The target was methylmalonyl-CoA epimerase from Chloroflexota.

Target sequence: MSGFQINHIAIVVSDLSNALGFWRDALGLPVGRLEQNDTEQVEIAFLPVGGAEIELISPTSGETGVGRYLAKTGGGLHHLCLEVPDIDAALKSLADAHVELINAAPNTRDDGTRYAFVHPRSTGGVLLELYELPVPKAEA

Starting minibinder sequence: GAAAFEKIPPEEVGPSYESIYVAEVEDDDDDDDDKTFDVLLMTKSGIPIFVEAKANKDNVDEYVDAFAAENGLPEDAAKALKKLIKKLLNQ

Structure prediction before any mutation:
Amino acid sequence: MSGFQINHIAIVVSDLSNALGFWRDALGLPVGRLEQNDTEQVEIAFLPVGGAEIELISPTSGETGVGRYLAKTGGGLHHLCLEVPDIDAALKSLADAHVELINAAPNTRDDGTRYAFVHPRSTGGVLLELYELPVPKAEA
Amino acid sequence: GAAAFEKIPPEEVGPSYESIYVAEVEDDDDDDDDKTFDVLLMTKSGIPIFVEAKANKDNVDEYVDAFAAENGLPEDAAKALKKLIKKLLNQ
């Protein structure tokens, strides 16, 4: 009942096939899912590891925000996402501790996931994402 | 302390973005006319993009237009961002 888990670690790569040469072929991680979004001009490979996922994000255009991030930084570790059991409580606790929050109230995605971000100045340089997944059934 | 991020109205962020947040960053390099703003763009696929925007009161429109072109922001998002940055620059 600790409730905290890693949901995903996101890595921006310049070429998805080349990155899979290391992550899938050399290291041996399976690809659980592959997505391509033509509107956002990205490809994403999801590699399950121990209940979490490594997300390899590759822009298919240099003219998008991900493409520009790659150009400015060279890619690499992009953000970490932690699952929390109660995002409202987590955000209140962080705010009470004077942590710099990007959003003080969570947003909700279409699938019911609630999320928020913590500013990298408070985390030692990591863009930290918090997820509260929709709970399918609470055990009473 | 911490500067509060302000959110662009969700209906104005355009087809590629789910949310856009902006806050002014206090900068002690003594360049009084140039201010740094932290911007978080969250794409519809759930990809956060955390970037800096720089503007001063004399060039907000031009700077935001360039920023919007670089990041694929539609006209309504760019307008909202201009209004918000001008508000932050004027307190």
């Amino acid at each position: 009942m600790s409730g905290f888990q890693i949901n995903h670690i996101a890595i921006v790569v310049s070429d998805l096939s080349n990155a899979l040469g290391f992550w899938r072929d050399a290291l041996g991680l399976p690809v659980g899912r592959l997505e391509q979004n033509d509107t956002e001009q990205v490809e994403i490979a999801f590699l399950p590891v121990g209940g979490a996922e490594i997300e390899l994000i590759s822009p298919t255009s240099g003219e998008t925000g991900v493409g520009r991030y790659l150009a400015k930084t060279g890619g690499g570790l992009h953000h970490l996402c932690l699952e929390v059991p109660d995002i409202d409580a987590a955000l209140k606790s962080l705010a009470d501790a004077h942590v710099e929050l990007i959003n003080a109230a969570p947003n909700t995605r279409d699938d019911g996931t609630r999320y928020a971000f913590v500013h990298p100045r408070s985390t030692g340089g990591v863009l930290l994402e918090l997820y509260e997944l929709p709970v399918p059934k609470a055990e009473a | 302390g911490a500067a509060a991020f302000e959110k662009i109205p969700p209906e104005e962020v355009g087809p590629s973005y789910e949310s856009i947040y902006v806050a002014e960053v206090e900068d002690d390099d003594d360049d009084d006319d140039d201010k740094t703003f932290d911007v978080l763009l969250m794409t519809k696929s759930g990809i956060p993009i955390f970037v800096e925007a720089k503007a001063n009161k004399d060039n907000v429109d031009e700077y935001v237009d360039a920023f919007a072109a670089e990041n694929g922001l539609p006209e309504d998002a760019a307008k909202a961002l201009k209004k918000l940055i001008k508000k932050l620059l004027n307190q």

All the structures and effects on binding described here came from computer predictions, and none was measured at the bench.

The first design carried Phe5Asn, in a loop near the binder's N-terminus, and was expected to be a weaker binder than the starting sequence. The phenylalanine ring had rested against the target's Ile102 and His119, whereas the small, polar asparagine found no lasting partner. The starting sequence remained the template, the best design so far and the one on which new mutations were made.

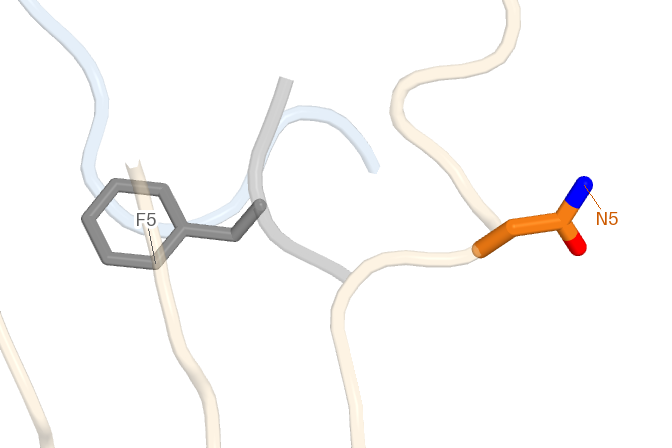
Phe5Asn, with the old binder laid onto the new pose, the old side chain in gray and the new one in orange; target residues, blue in the close-ups, were too distant to draw here. Each close-up shows one of several predicted models, with close polar atoms joined by dashes; some don't hold up in repeat predictions, and the text doesn't count them.

Ser19Gly and Ala23Arg, both in the binder's first strand, together underperformed in silico. Glycine gave up the serine's hydrogen bond to the target's Tyr115. Where alanine had made no steady contact, arginine formed a salt bridge with the target's Glu100 and a hydrogen bond to its His119, but also brought a positive charge close to its Arg121. Elsewhere, the binder gained contacts with the target's Tyr69 and Lys72, while binder Glu18 lost its salt bridge to target Arg109. Either mutation could have been responsible.

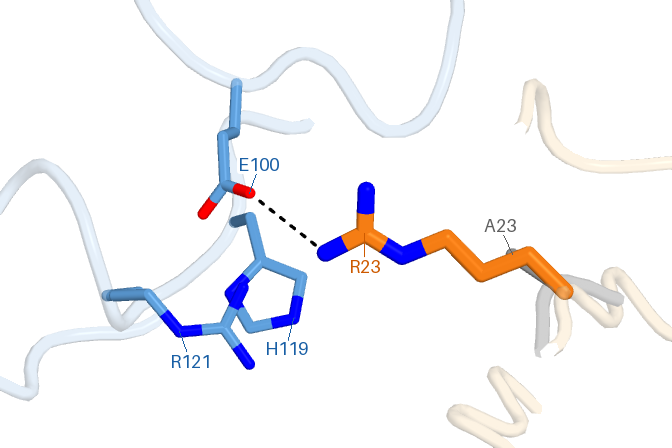
Ala23Arg with the target's Glu100, His119 and Arg121.

The next design paired Lys44Met, in the loop after the binder's second strand, with Ile47Met in the third strand, and was predicted to diminish binding sharply. In the template, the backbone of Lys44 had hydrogen-bonded to the target's Glu40 and Arg109, and Ile47 had nestled among the target's Val42, Ile44, Ile57 and Val66. The mutant could not be placed reliably, so its contacts were unknown. Flexible methionine may have suited that hydrophobic patch less well than branched isoleucine, though neither mutation was tested alone.

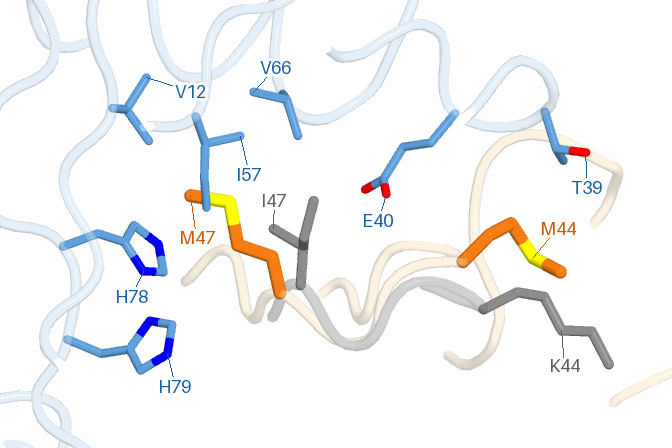
Ile47Met and Lys44Met with the target's Val12, Thr39, Glu40, Ile57, Val66, His78 and His79.

With Phe5Val, the design was expected to be a weaker binder than the template. Its position on the target was too uncertain to say what replaced the ring's packing on the target's Ile102 and His119. Valine is hydrophobic but short, which suggested that a greasy side chain also needed reach or a broad face here.

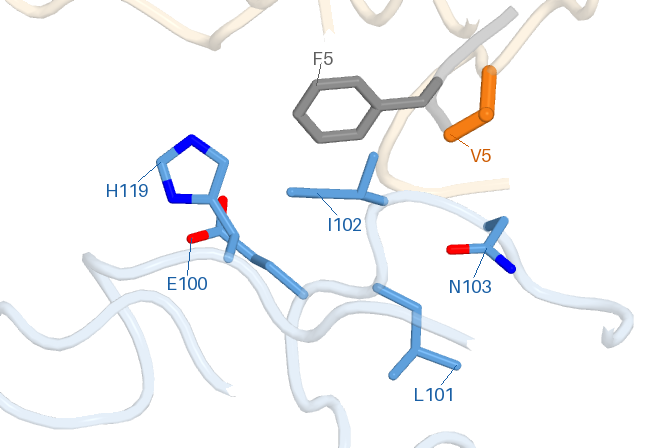
Phe5Val with the target's Glu100, Leu101, Ile102, Asn103 and His119.

Phe5Tyr, which added a hydroxyl to the same ring, underperformed in silico. Tyrosine kept the packing against the target's Ile102 and His119 and added a hydrogen bond to that histidine, so the contacts did not explain the result. One possibility was that the new bond failed to repay the cost of drawing the hydroxyl out of water.

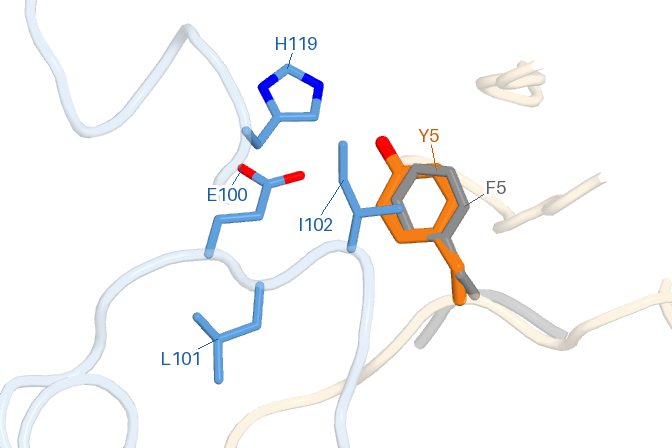
Phe5Tyr beside the target's Glu100, Leu101, Ile102 and His119.

Gly46Asp, at the start of the binder's third strand, was predicted to diminish binding greatly. Glycine had only grazed the target's Arg109, and with aspartate no trustworthy arrangement of the complex emerged. An acid beside an arginine might look attractive, but the target's Glu129 also lay in this neighborhood, and the site may have been a poor home for another negative charge.

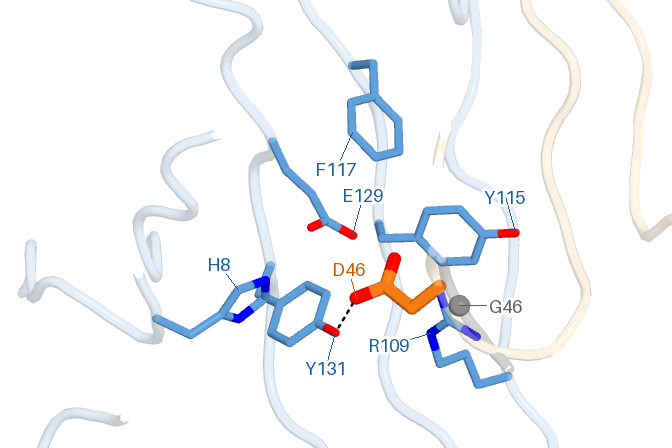
Gly46Asp with the target's His8, Arg109, Tyr115, Phe117, Glu129 and Tyr131.

In the binder's first helix, Asn71Phe gave a design expected to be a weaker binder. Asparagine had made only glancing contact with the target's Gly65, while phenylalanine leaned on the target's Arg68, and binder Ile49 picked up target Tyr69. However, the binder's Lys7, Glu18 and Tyr21 lost interactions with the target's Asn107, Arg109 and Ile102, respectively. The local gain seemed to come at the expense of other parts of the interface.

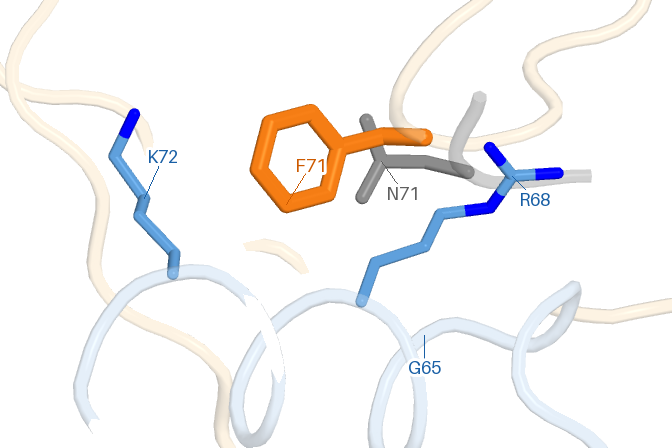
Asn71Phe with the target's Gly65, Arg68 and Lys72.

Two loop mutations, Lys7Gln and Ser16Lys, together outperformed the template in silico. Lys7 had hydrogen-bonded to the target's Asn107, which glutamine only brushed in this model. Ser16 had scarcely reached the target's Thr39 and Glu40, but the longer lysine lay against Glu40, plausibly helped by their opposite charges. Binder Asn71 also gained a hydrogen bond to target Arg68. The credit could not be divided between the mutations, and both went into the new template.

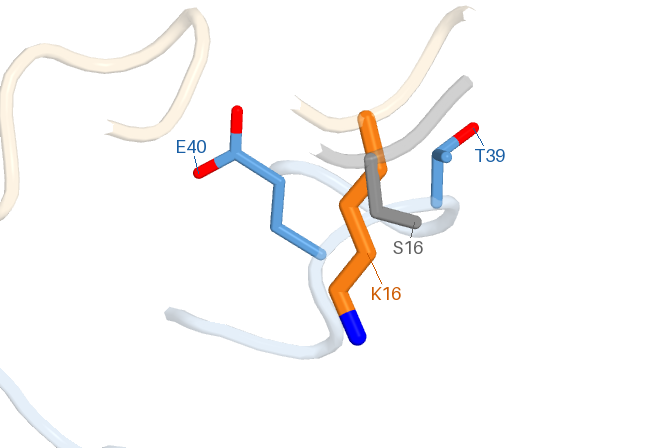
Ser16Lys with the target's Thr39 and Glu40.

Leu40Phe in the binder's second strand, combined with Lys44Gln in the following loop, was predicted to diminish binding. Phenylalanine touched the same target residues as leucine had: Ile102, Phe117 and Leu127. Glutamine preserved the hydrogen bonds to the target's Glu40 and Arg109, which ran through the backbone. With the partners unchanged, the contacts offered no explanation, and the pair was dropped.

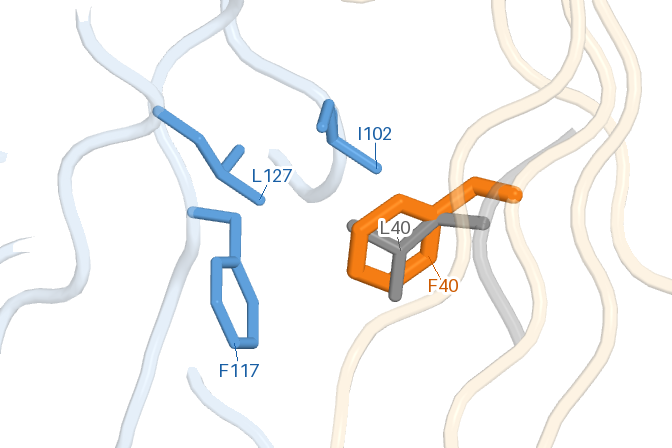
Leu40Phe, from the design that also carried Lys44Gln, with the target's Ile102, Phe117 and Leu127.

Asp38Glu lengthened an acidic side chain in the binder's second strand by one carbon and was predicted to boost binding. Glutamate retained the hydrogen bond to the target's His119 and the salt bridge with its Arg121, and now also packed against the histidine. The extra reach probably let it settle more comfortably against both. Farther away, binder Glu18 traded a hydrogen bond to target Tyr115 for packing on target Arg109. This design became the template.

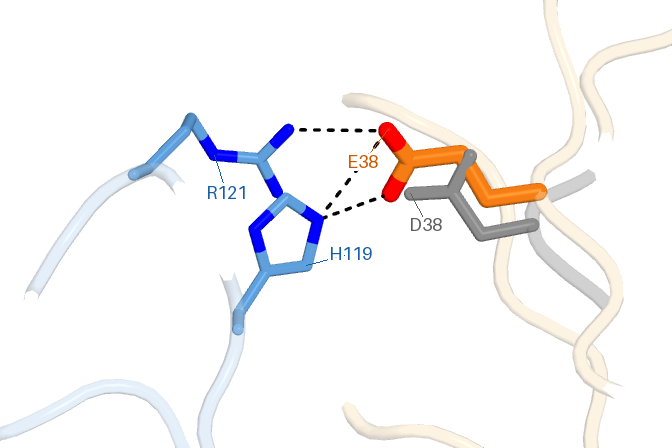
Asp38Glu with the target's His119 and Arg121.

Leu40Phe then returned on its own and underperformed the updated template in silico. The ring again met the target's Ile102, Phe117 and Leu127. Around it, binder Glu18 replaced binder Ser19 as a hydrogen-bond partner of target Tyr115, and binder Phe50 gained contact with target Leu127. These shifts hinted that the larger, stiffer side chain disturbed a space that leucine already filled well.

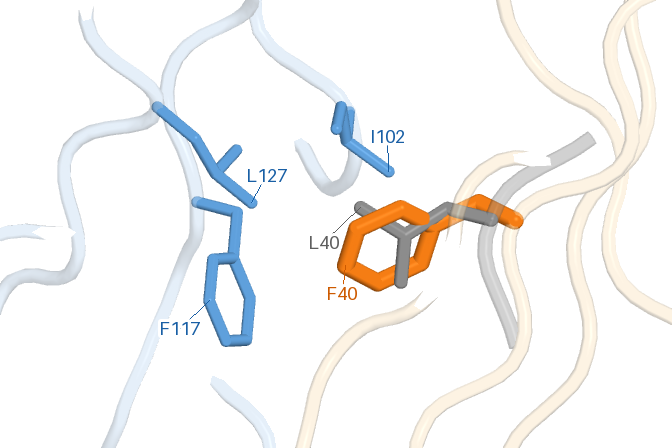
Leu40Phe as a single mutation, with the target's Ile102, Phe117 and Leu127.

Glu38Gln was predicted to leave binding about the same, and the template kept its glutamate. Glutamine held on to the hydrogen bond with the target's His119 but lost the packing there and the salt bridge to the target's Arg121. Since a neutral side chain of equal length did about as well, reach and hydrogen bonding appeared to matter more than charge at this position.

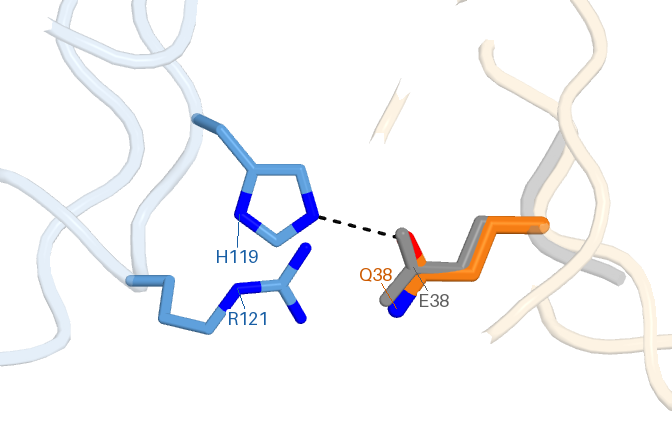
Glu38Gln with the target's His119 and Arg121.

A design with Ser19His in the first strand and Ser45Glu in the loop between the second and third strands was expected to be a much weaker binder. Histidine kept the hydrogen bond to the target's Tyr115 and added bonding and packing with its Asn107. Ser45 had hydrogen-bonded to the target's Asn37 and Glu40. Glutamate still engaged Asn37 and made a backbone hydrogen bond with target Arg109, but it set a negative charge beside Glu40. The binder's Thr43 and Lys44 lost their bonds to that same glutamate, and binder Ile47 slipped off target Val42. Repulsion that dislodged the loop was a likely cause, although a role for His19 could not be excluded.

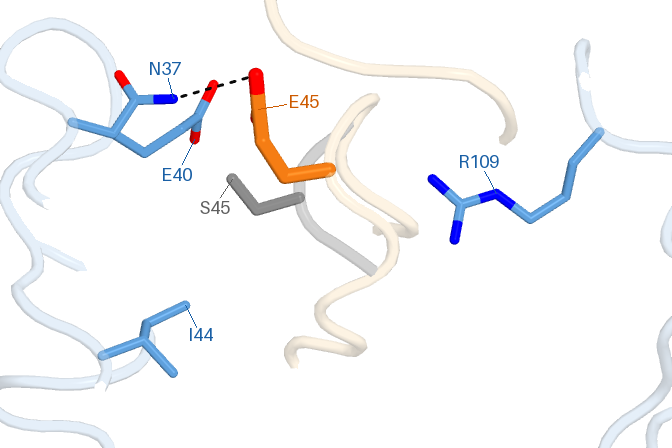
Ser45Glu with the target's Asn37, Glu40, Ile44 and Arg109.

Back in the binder's N-terminal loop, Phe5Trp outperformed the template in silico. Tryptophan preserved the packing on the target's Ile102 and His119 and added a hydrogen bond to its Glu100. Nearby, binder Tyr21 gained contact with target Phe117, and binder Phe50 took over from binder Leu40 against target Leu127. The indole offers a broad aromatic face with a hydrogen-bond donor built into the ring, which may have suited this surface better than tyrosine's protruding hydroxyl or the small side chains of asparagine and valine. Trp5 joined the template.

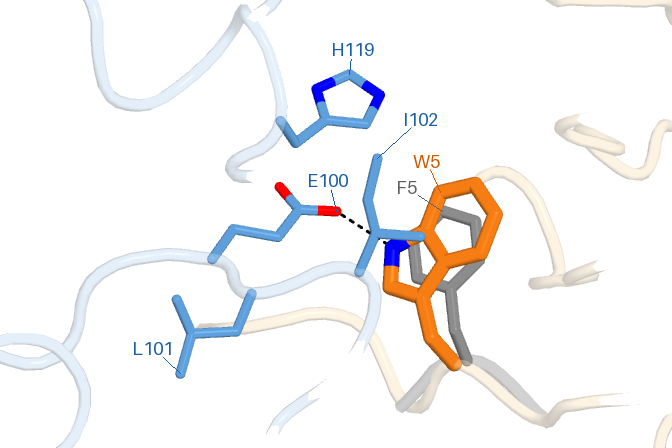
Phe5Trp with the target's Glu100, Leu101, Ile102 and His119.

Gly46His performed about level with the template in silico and was not kept. Glycine had lain at the fringe of the target's His79 and Arg109, whereas histidine pressed against Arg109. In exchange, the binder's Glu18 lost its packing on that arginine and its Lys44 lost a backbone bond to it, while binder Lys16 came away from target Glu40. Because a ring could be accommodated, the earlier trouble with aspartate probably owed more to charge than to size.

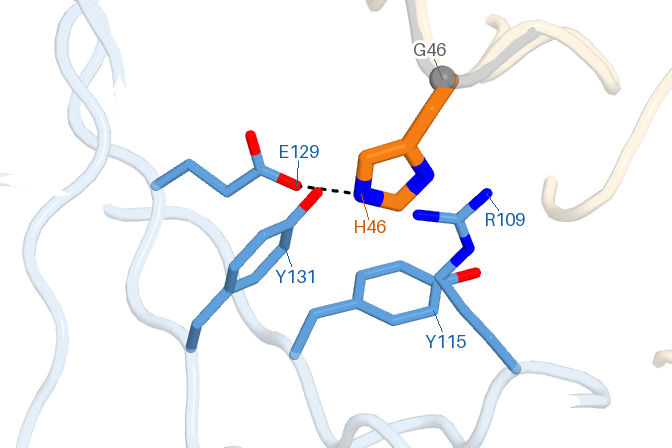
Gly46His with the target's Arg109, Tyr115, Glu129 and Tyr131.

Ala3Ile, close to the binder's N-terminus, made little difference to predicted binding. Alanine had hardly touched the target's Glu100 and Arg121, and isoleucine packed against Glu100. A hydrophobic side chain presumably had little to gain from a charged partner, and the template stayed as it was.

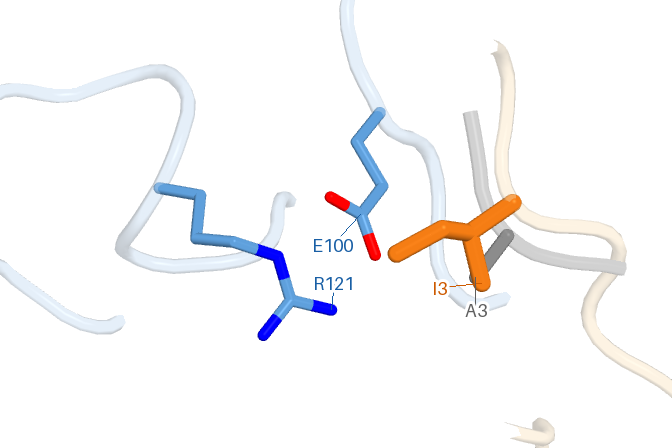
Ala3Ile with the target's Glu100 and Arg121.

Combining Ser45Gln in the binder's loop with Phe50Tyr in its third strand was predicted to diminish binding. Glutamine lay against the target's Asn37, Glu40 and Ile44 and kept the backbone bond to Glu40, but the serine's side-chain hydrogen bonds were gone. Phe50 had been tucked against the target's Ile102, His119, Pro120 and Leu127, while tyrosine merely skimmed His119, perhaps because its hydroxyl was unwelcome in that largely nonpolar site. Binder Lys16 also lost its packing on target Glu40. Either mutation could have done the damage, and neither was retained.

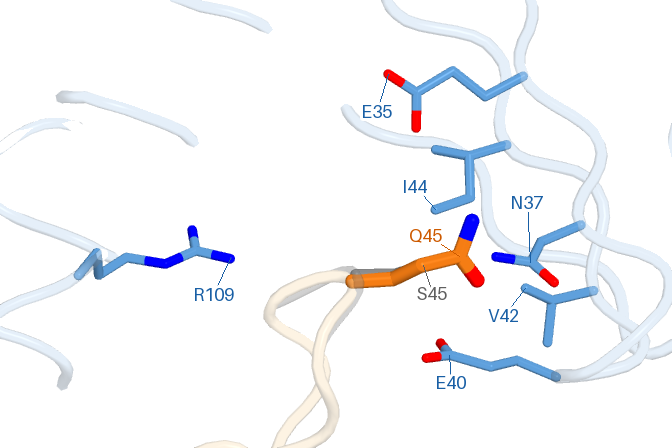
Ser45Gln with the target's Glu35, Asn37, Glu40, Val42, Ile44 and Arg109.

The best design overall carried Phe5Trp, Lys7Gln, Ser16Lys and Asp38Glu. It was expected to be a far stronger binder than the starting sequence, and its interface was modelled with confidence.

Final sequence: GAAAWEQIPPEEVGPKYESIYVAEVEDDDDDDDDKTFEVLLMTKSGIPIFVEAKANKDNVDEYVDAFAAENGLPEDAAKALKKLIKKLLNQ

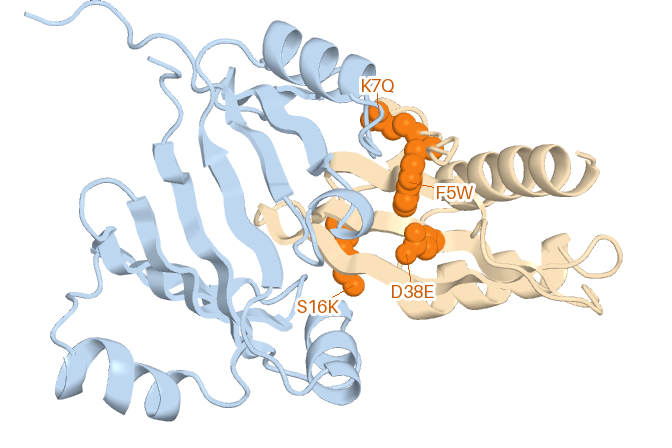
The whole final complex, with the target in pale blue, the binder in pale orange and the side chains that differ from the start as orange spheres.

Taken together, the predictions favored a binder that covered two hydrophobic areas of the target. Around the target's Ile102, Phe117, His119 and Leu127, the binder supplied Trp5, Tyr21, Leu40, Met42, Pro48 and Phe50. Tryptophan was the best side chain tried at binder position 5, and leucine was preferred to phenylalanine at position 40. Around the target's Val42, Ile44, Ile57 and Val66, the binder supplied Ile47, with Ile49 alongside. The results also favored keeping the binder's Ile47 and Phe50, although each was changed only as part of a pair.

Among the polar contacts, the predictions favored a hydrogen-bonding side chain as long as glutamate or glutamine at binder position 38, facing target His119. The target's Glu40 was best met by the binder's Thr43, the backbone of Lys44 and a small serine at position 45, with Lys16, introduced together with Gln7, close by. The binder's Glu18 and Ser19 held the target's Arg109 and Tyr115, and its Glu70 and Asn71 held the target's Arg68. The models argued against an acid at binder position 46 and probably at 45, against small side chains or tyrosine at position 5, and against added bulk, such as phenylalanine at 71, that won a local contact while loosening those elsewhere.